Nanobody edits against a YigZ family protein

The target, a YigZ family protein from an Acholeplasmataceae bacterium (possibly one domain of it): MYTIKNAVVTEQIINKSRFITYLFPVATEDEAKAKLEEIRIKHADATHNCYCYIVGDTANIMKFSDDGEPSGTAGVVIYNCLEKNNLTNVLAIVTRYFGGIKLGAGGLVRAYSSSTAMAVEAAEISEIIHYAKVKITCDYSNLGLVEKHLSEYEIVNKTFSQKVEIEFIIPEPLVEDLKAKLIDYTKDSILFEILEIFNSI

The starting nanobody: QVQLAETGGGLVQPGGARTLSCAASESILRILAMGWYRQAPGKPRELVAEITNAGRIHYGDSLKGRFTISRDNAANTVNLQMNNLAPEDTALYYCNALKWRGRDYQDYWGQGTQVTVSS

In silico complex, binder last:
């Protein structure tokens, strides 16, 4: 799954209708609703404020609205664009000011799709990665080998006593590969403990 | 894939009438919207008429009630009745179908049929 780092605003004109697209990073459904209300107040005089939000690491919370556009021409179109890009923790709002030329249902689908795609293309997209805080306990004879394999990761603590304890941060998808390498290279002489799993904040 | 076959174009005198027909290769009830667009030389393509799978109809603003779109669900056709034709109606008329393809949509276009209104 992916998310956006920063809010994006884009705009286009299609057959004299003005389409303003907002993308917001949002962490919760309540945050999405609050930001949506902010934009609805800002654009209270717009013909339509269509939207979609997707929230959760698995995109498990979703809602969209046509906001008075013909059914199936706006809200679901925005959703399909976000979902196709594997986006979550995002609110998309497409604000339309009617410009006097009717687009028809086909024209609306094309306009909402291209407006959303333009904003997504302008966004700085990042992968959602879970991180693990891991502790390795090893003999001093293995310290050099262990540290060599940790050179890419943030070391958050070292303790030197009867054994060496090293705490570090690693992307969760990499944990099993690192563990397997260290077990192999140290002949199963290390203790490898996952202390915590968290999102990057 | 939706295939679209247009018929009914040709030369017509001012004030005359024409019916364009578009046959779709699948049930038009599964197509979100079907309709007609036209493009005159040097001009952008514009909506003429559209009918949705729910039966809603939209006309382009420049038509002044002279054109009527209809559909025949059994024949999988969408028809455009054009009345009181004028030289400004001279254009290449395209059938269009807009359909969902999974999470995406796709436009299907016919090859176009020329309507020429000559004095």
């Amino acid at each position: 799954m992916y998310t956006i780092k920063n809010a994006v605003v884009t705009e286009q004109i299609i057959n004299k209708s003005r389409f303003i697209t907002y993308l917001f990073p949002v962490a919760t459904e309540d945050e999405a609703k609050a930001k949506l209300e902010e934009i609805r107040i800002k654009h209270a005089d717009a013909t339509h404020n269509c939207y979609c939000y997707i929230v959760g690491d698995t995109a498990n919370i979703m809602k969209f609205s046509d906001d008075g556009e013909p059914s199936g021409t706006a809200g679901v179109v925005i959703y399909n664009c976000l979902e196709k890009n594997n986006l979550t923790n995002v609110l998309a709002i497409v604000t339309r000011y009617f410009g006097g030329i009717k687009l028809g249902a086909g024209g609306l689908v094309r306009a909402y799709s291209s407006s959303t795609a333009m904003a997504v293309e302008a966004a700085e997209i990042s992968e959602i990665i879970h991180y693990a805080k891991v502790k390795i306990t090893c003999d001093y004879s293995n310290l050099g080998l262990v540290e060599k394999h940790l050179s890419e990761y943030e070391i958050v603590n070292k303790t030197f006593s009867q054994k060496v304890e090293i705490e570090f941060i690693i992307p969760e998808p990499l944990v099993e590969d690192l563990k397997a390498k260290l077990i192999d290279y140290t002949k199963d002489s290390i203790l490898f403990e996952i202390l915590e799993i968290f999102n990057s904040i | 894939q939706v295939q679209l076959a247009e018929t009914g174009g040709g030369l017509v005198q001012p004030g005359g009438a024409r019916t364009l027909s578009c046959a779709a290769s699948e049930s038009i009830l599964r197509i979100l919207a079907m309709g007609w667009y036209r493009q005159a030389p040097g001009k952008p393509r514009e909506l003429v008429a559209e009918i949705t799978n729910a039966g809603r109809i939209h006309y382009g603003d420049s038509l002044k009630g002279r054109f009527t779109i209809s559909r025949d669900n059994a024949a999988n056709t969408v028809n455009l009745q054009m009345n009181n034709l004028a030289p400004e109606d001279t254009a290449l008329y395209y059938c269009n179908a807009l359909k969902w393809r999974g999470r995406d949509y796709q436009d299907y276009w016919g090859q176009g049929t020329q309507v020429t209104v000559s004095s």

The site comprised the target's helical residues Val77, Asn80, Glu83, Lys84, Ala105, Gly106, Gly107, Val109, Arg110 and Ser113, and its loop residues Pro70, Ser71, Lys102, Leu103 and Gly104. Numbering is sequential along each chain, not by an antibody scheme. All structures and binding effects here were computed, not measured in a laboratory.

Each design was made by editing the parent, the best nanobody so far, and compared with it. The starting nanobody could not be placed reliably on the target.

The first design, with lysine in place of His58 in CDR2 and glutamine in place of Tyr105 in CDR3, ranked lower. It too lacked a dependable pose, leaving no contacts to interpret.

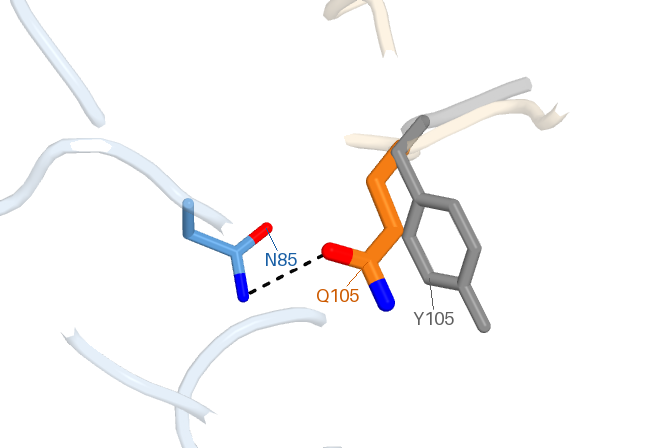
Glutamine in place of Tyr105 near target Asn85, with the old binder laid onto the new pose; in close-ups, old side chains are gray, new ones orange and target residues blue. In every panel, a dashed line is a polar contact in that particular model; the description keeps to bonds found in a majority of the models.

With aspartate in place of Asn53 in CDR2, predicted affinity increased greatly, and this design became the parent. The nanobody now settled into a pose, yet Asp53 made no consistent contact with the target, so any effect was presumably indirect.

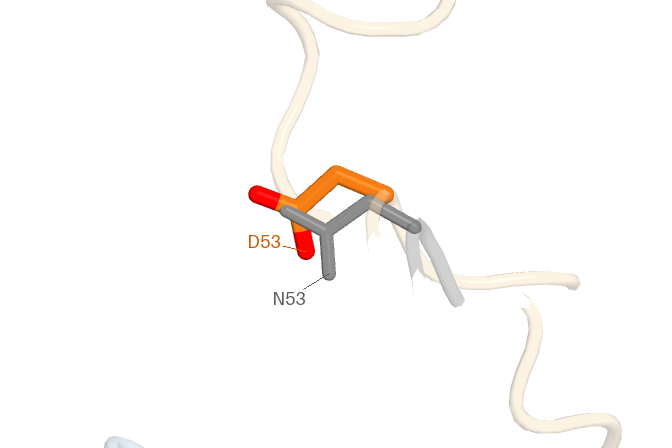
Aspartate in place of Asn53, with no target residue close enough to draw.

Tyrosine in place of Leu32 in CDR1 was predicted to weaken binding. The leucine had grazed target Val109, whereas the tyrosine hydrogen-bonded to the backbone of target Ser71. CDR3 also rearranged its contacts, with Trp100 leaving the target's Val77 and Val109 for Val76. The new hydrogen bond may have come at the expense of better hydrophobic packing.

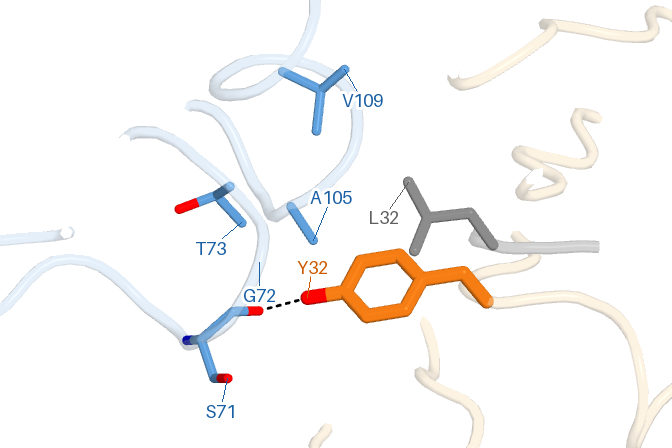
Tyrosine in place of Leu32, with target Ser71, Gly72, Thr73, Ala105 and Val109.

Two CDR3 edits, tyrosine in place of Arg103 and proline in place of Tyr105, made the modelled interaction much stronger, and both were carried forward. The arginine had hydrogen-bonded to target Asn80 and formed a salt bridge with Glu83. Tyr103 gave up those bonds but kept the packing and extended it to target Lys84. Pro105 still lay against the target's Val109 and Ser113, though no longer Arg110, and may have stiffened the loop. Neither edit could be credited alone.

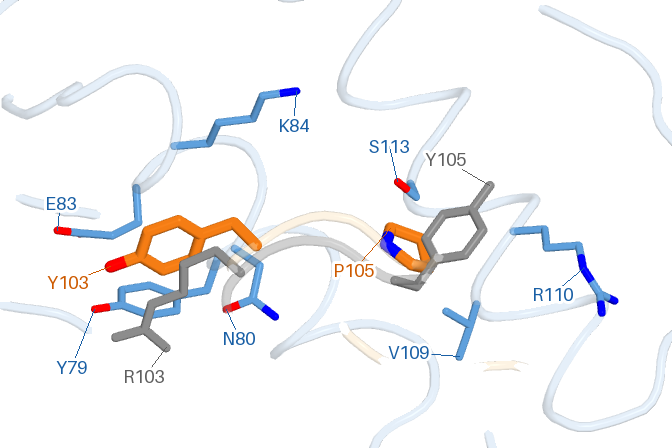
Tyrosine in place of Arg103 and proline in place of Tyr105, with target Tyr79, Asn80, Glu83, Lys84, Val109, Arg110 and Ser113.

Asparagine in place of His58 and tryptophan in place of Tyr103 left predicted affinity about the same, and the parent stayed. The larger ring covered the same three target residues. Asn58 kept the histidine's contact with target Gly104 but lost Lys102, whose backbone instead hydrogen-bonded to the nanobody's Asp61.

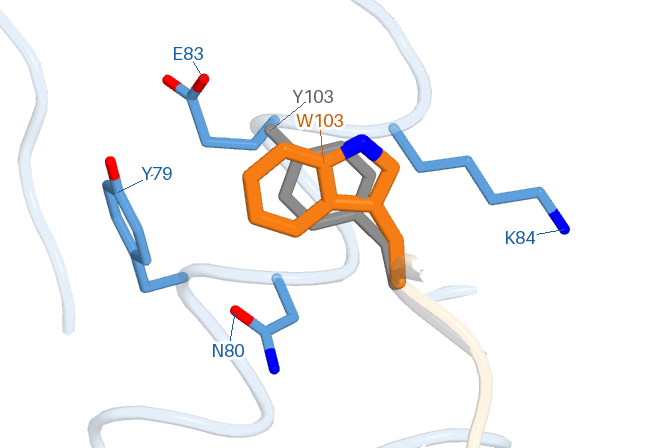
Tryptophan in place of Tyr103, with target Tyr79, Asn80, Glu83 and Lys84.

A design carrying valine in place of Glu50 in CDR2 and histidine in place of Tyr103 ranked far lower, with no reliable pose. Glu50 had hydrogen-bonded to the backbone of the target's Ala105 and Gly106. A carboxylate suits the exposed amides at the start of a helix, and valine cannot accept such bonds, although the edit at 103 may also have contributed.

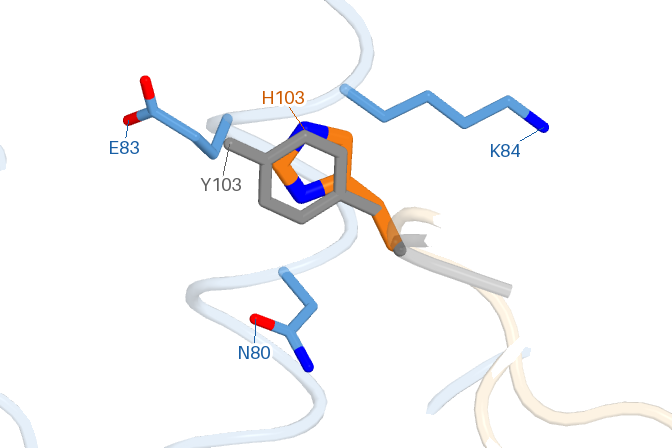
Histidine in place of Tyr103, laid onto the parent's pose, with target Asn80, Glu83 and Lys84.

Valine in place of Arg56 in CDR2, with threonine in place of Leu98 in CDR3, was predicted to bind much worse. Position 56 lost only a glancing contact with target Pro70. Thr98 stayed on target Gly106 and gained a hydrogen bond to Arg110, but lost the leucine's contact with Val109. That lost hydrophobic cover seemed the likelier cost.

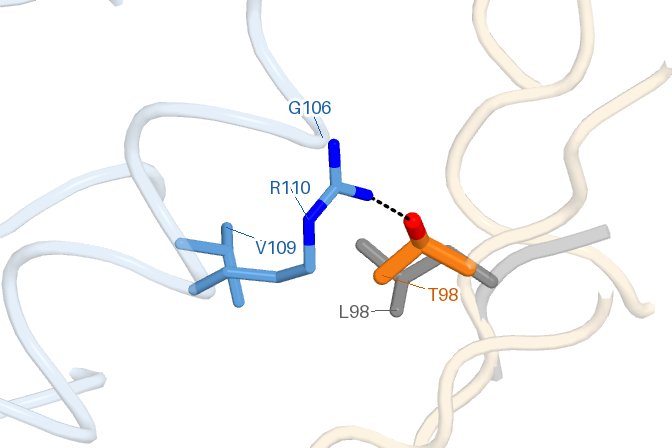
Threonine in place of Leu98, with target Gly106, Val109 and Arg110.

With valine in place of Glu50 and alanine in place of Arg56, predicted affinity decreased sharply. The pose again became uncertain. Arg56 had only brushed the target, and both Val50 designs had lost their pose, which pointed to the glutamate's backbone hydrogen bonds as an anchor.

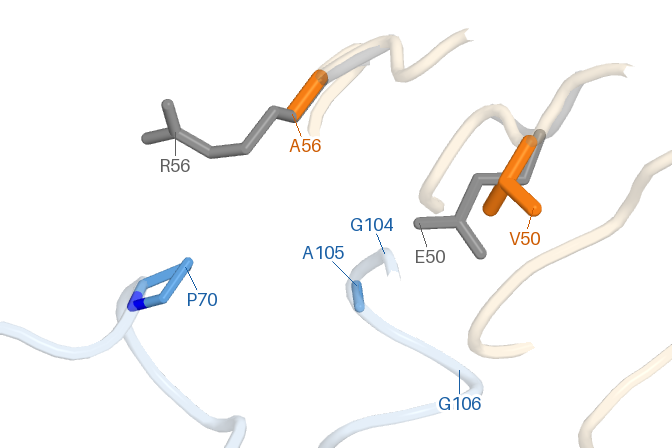
Valine in place of Glu50 and alanine in place of Arg56, laid onto the parent's pose, with target Pro70, Gly104, Ala105 and Gly106.

The next design combined phenylalanine in place of Leu32, serine in place of Asp53, isoleucine in place of Arg101 and arginine in place of Tyr103. It ranked about level and was not kept. Phe32 added target Ala105 to the leucine's Val109 contact, and Arg103 regained its bonds to target Asn80 and Glu83. Positions 53 and 101 still made no lasting contact. In this combination, neither Asp53 nor Tyr103 appeared essential.

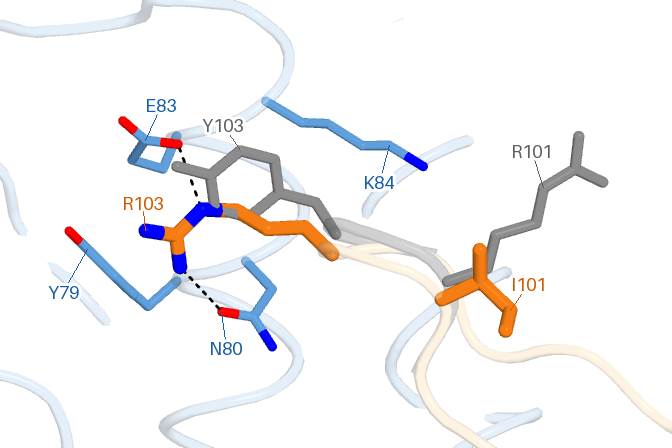
Arginine in place of Tyr103 and isoleucine in place of Arg101, with target Tyr79, Asn80, Glu83 and Lys84.

Arginine in place of Leu32, glutamine in place of Thr52, alanine in place of Asn96 and glutamate in place of Asp104 together made the modelled interaction much weaker. Arg32 left target Val109 for the Ser71 backbone, as tyrosine had, and Ala96 lost the hydrogen bond to target Arg110. Gln52 leaned more firmly on target Ala105 and Glu104 preserved a salt bridge with target Lys84, so the other two edits looked more suspect.

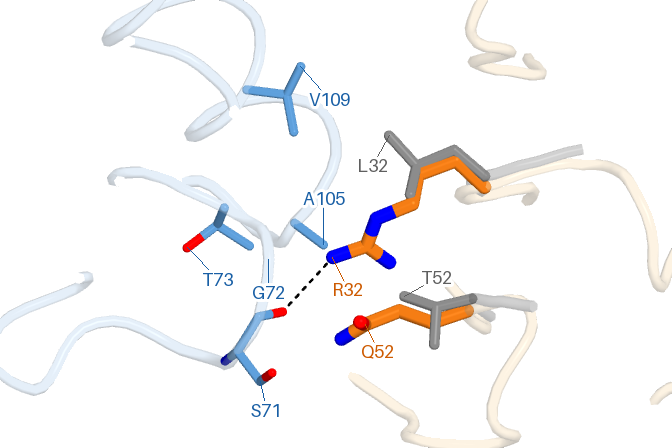
Arginine in place of Leu32 and glutamine in place of Thr52, with target Ser71, Gly72, Thr73, Ala105 and Val109.

Histidine in place of Asn96 and phenylalanine in place of Asp107, both in CDR3, were predicted to weaken binding greatly. No trustworthy pose remained. Both original residues had held target Arg110, the asparagine by a hydrogen bond and the aspartate by a salt bridge, and the rings probably could not replace that polar grip.

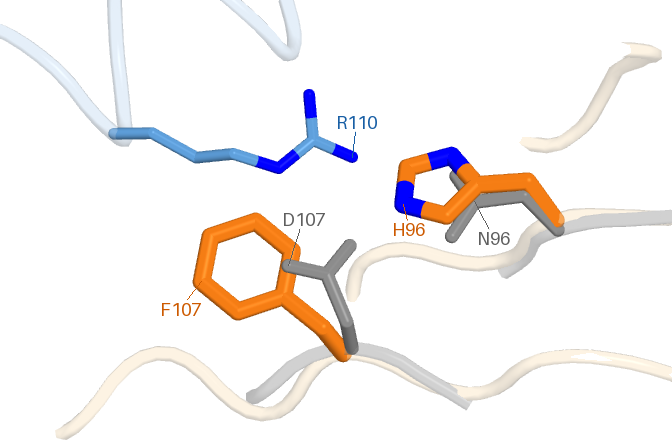
Phenylalanine in place of Asp107 and histidine in place of Asn96, laid onto the parent's pose, with target Arg110.

Serine in place of Thr52, paired with tyrosine in place of Pro105, ranked lower. Ser52 skimmed target Ala105 just as threonine had. Tyr105 added packing on target Arg110, but the nanobody's Asn96 lost its hydrogen bond to that arginine, suggesting that the ring disturbed it.

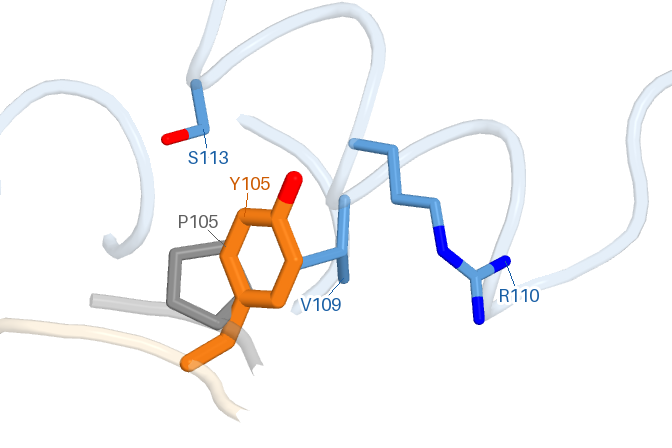
Tyrosine in place of Pro105, with target Val109, Arg110 and Ser113.

With tyrosine in place of Asp104 and histidine in place of Pro105, the nanobody was predicted to bind far worse. It could no longer be placed with confidence. The edits removed both the charge pairing with target Lys84 and the compact proline on target Val109 and Ser113, and either could have mattered.

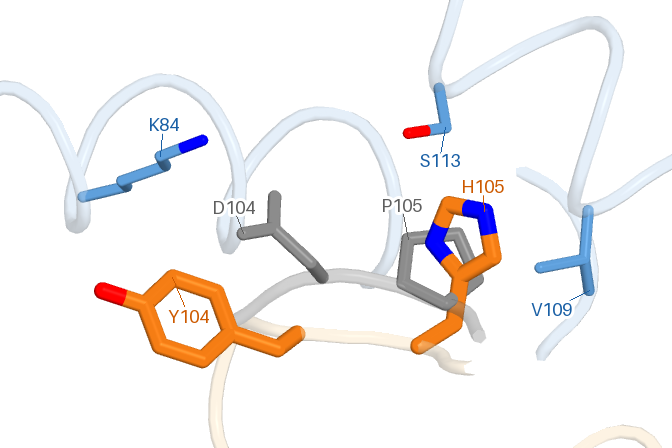
Histidine in place of Pro105 and tyrosine in place of Asp104, laid onto the parent's pose, with target Lys84, Val109 and Ser113.

Another design had histidine in place of both Leu32 and Tyr103, leucine in place of Ile57 and phenylalanine in place of His58. Its predicted affinity decreased. His32 only grazed target Gly72 and Val109, a plausible cost. His103 kept the tyrosine's packing and hydrogen-bonded to target Glu83, Phe58 traded target Lys102 for Pro70 and Ala105, and position 57 stayed out of contact.

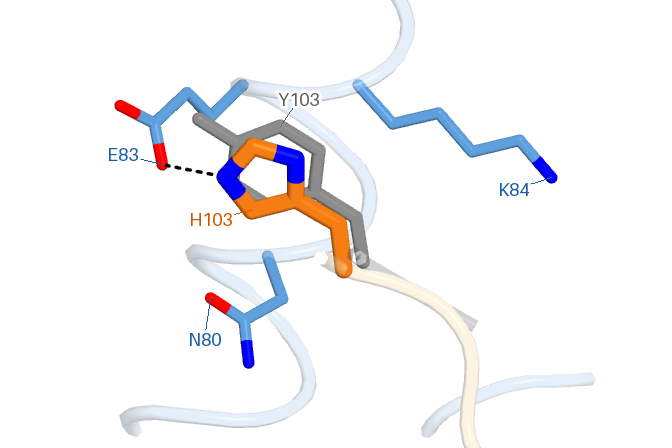
Histidine in place of Tyr103, with target Asn80, Glu83 and Lys84.

Tyrosine in place of Trp100 and arginine in place of Pro105 ranked far lower, leaving no credible pose. The tryptophan had spanned the target's Val77, Asn80 and Val109. A smaller ring might cover that patch poorly, and Arg105 would bring positive charge near target Arg110.

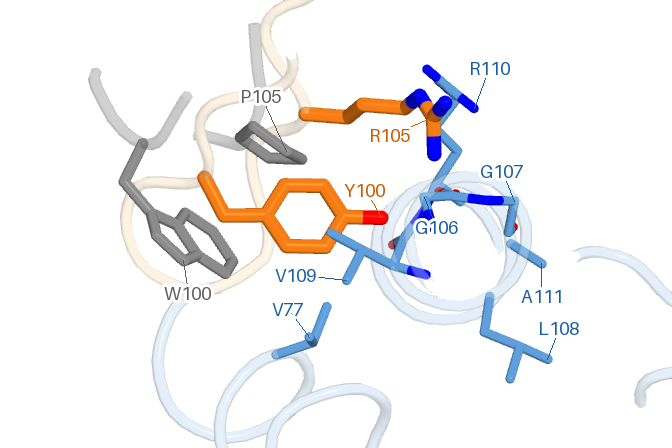
Tyrosine in place of Trp100 and arginine in place of Pro105, laid onto the parent's pose, with target Val77 and Gly106 through Ala111.

Isoleucine in place of Ala33, leucine in place of Ile57, phenylalanine in place of His58 and valine in place of Arg101 were together predicted to strengthen binding, and all were kept. Ile33 in CDR1 reached target Ala105, which the alanine had not. Phe58 moved from the target's Lys102 and Gly104 to Pro70 and Ala105, while framework Asp61 took up Lys102. Leu57 and Val101 made no persistent contact. Hydrophobic cover around Ala105 was the probable gain, though the edits at 57 and 58 had also appeared in a lower-ranking design.

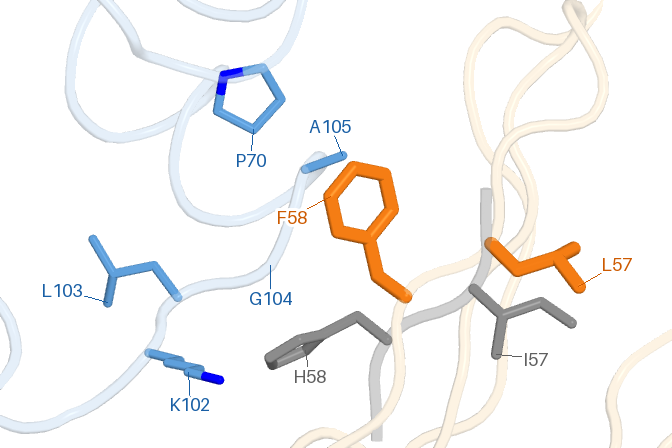
Phenylalanine in place of His58 and leucine in place of Ile57, with target Pro70, Lys102, Leu103, Gly104 and Ala105.

That design was the best overall, ranking far higher than the start, with a confidently predicted interface: QVQLAETGGGLVQPGGARTLSCAASESILRILIMGWYRQAPGKPRELVAEITDAGRLFYGDSLKGRFTISRDNAANTVNLQMNNLAPEDTALYYCNALKWVGYDPQDYWGQGTQVTVSS

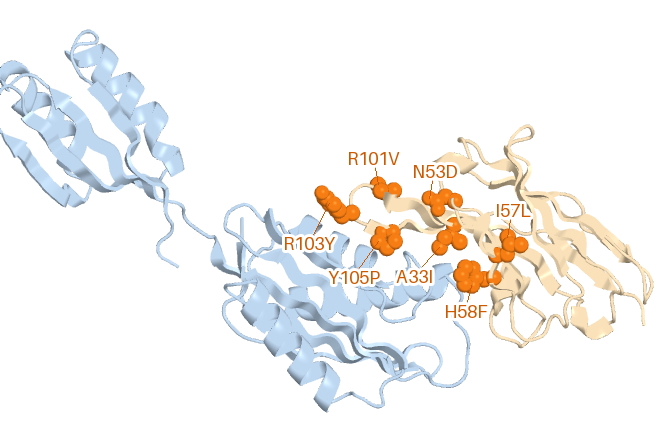
The final complex, with the target pale blue, the binder pale orange and side chains that differ from the start as orange spheres.

The predictions favored a nanobody with Glu50 on the backbone of the target's Ala105 and Gly106, and with Tyr37, Asn96 and Asp107 as polar partners for target Arg110. Acidic side chains at 61 and 104 met the target's Lys102 and Lys84. Hydrophobic Leu98, Trp100 and compact Pro105 covered target Val109, while Ile33 and Phe58 covered target Ala105. Position 103 appeared more tolerant, accepting tyrosine, tryptophan or arginine against the target's Asn80, Glu83 and Lys84. Although most edits were tested in groups, the predictions argued against removing Glu50 or the partners of target Arg110, placing polar groups at 32 or 98, shrinking Trp100, and putting bulky side chains at 105.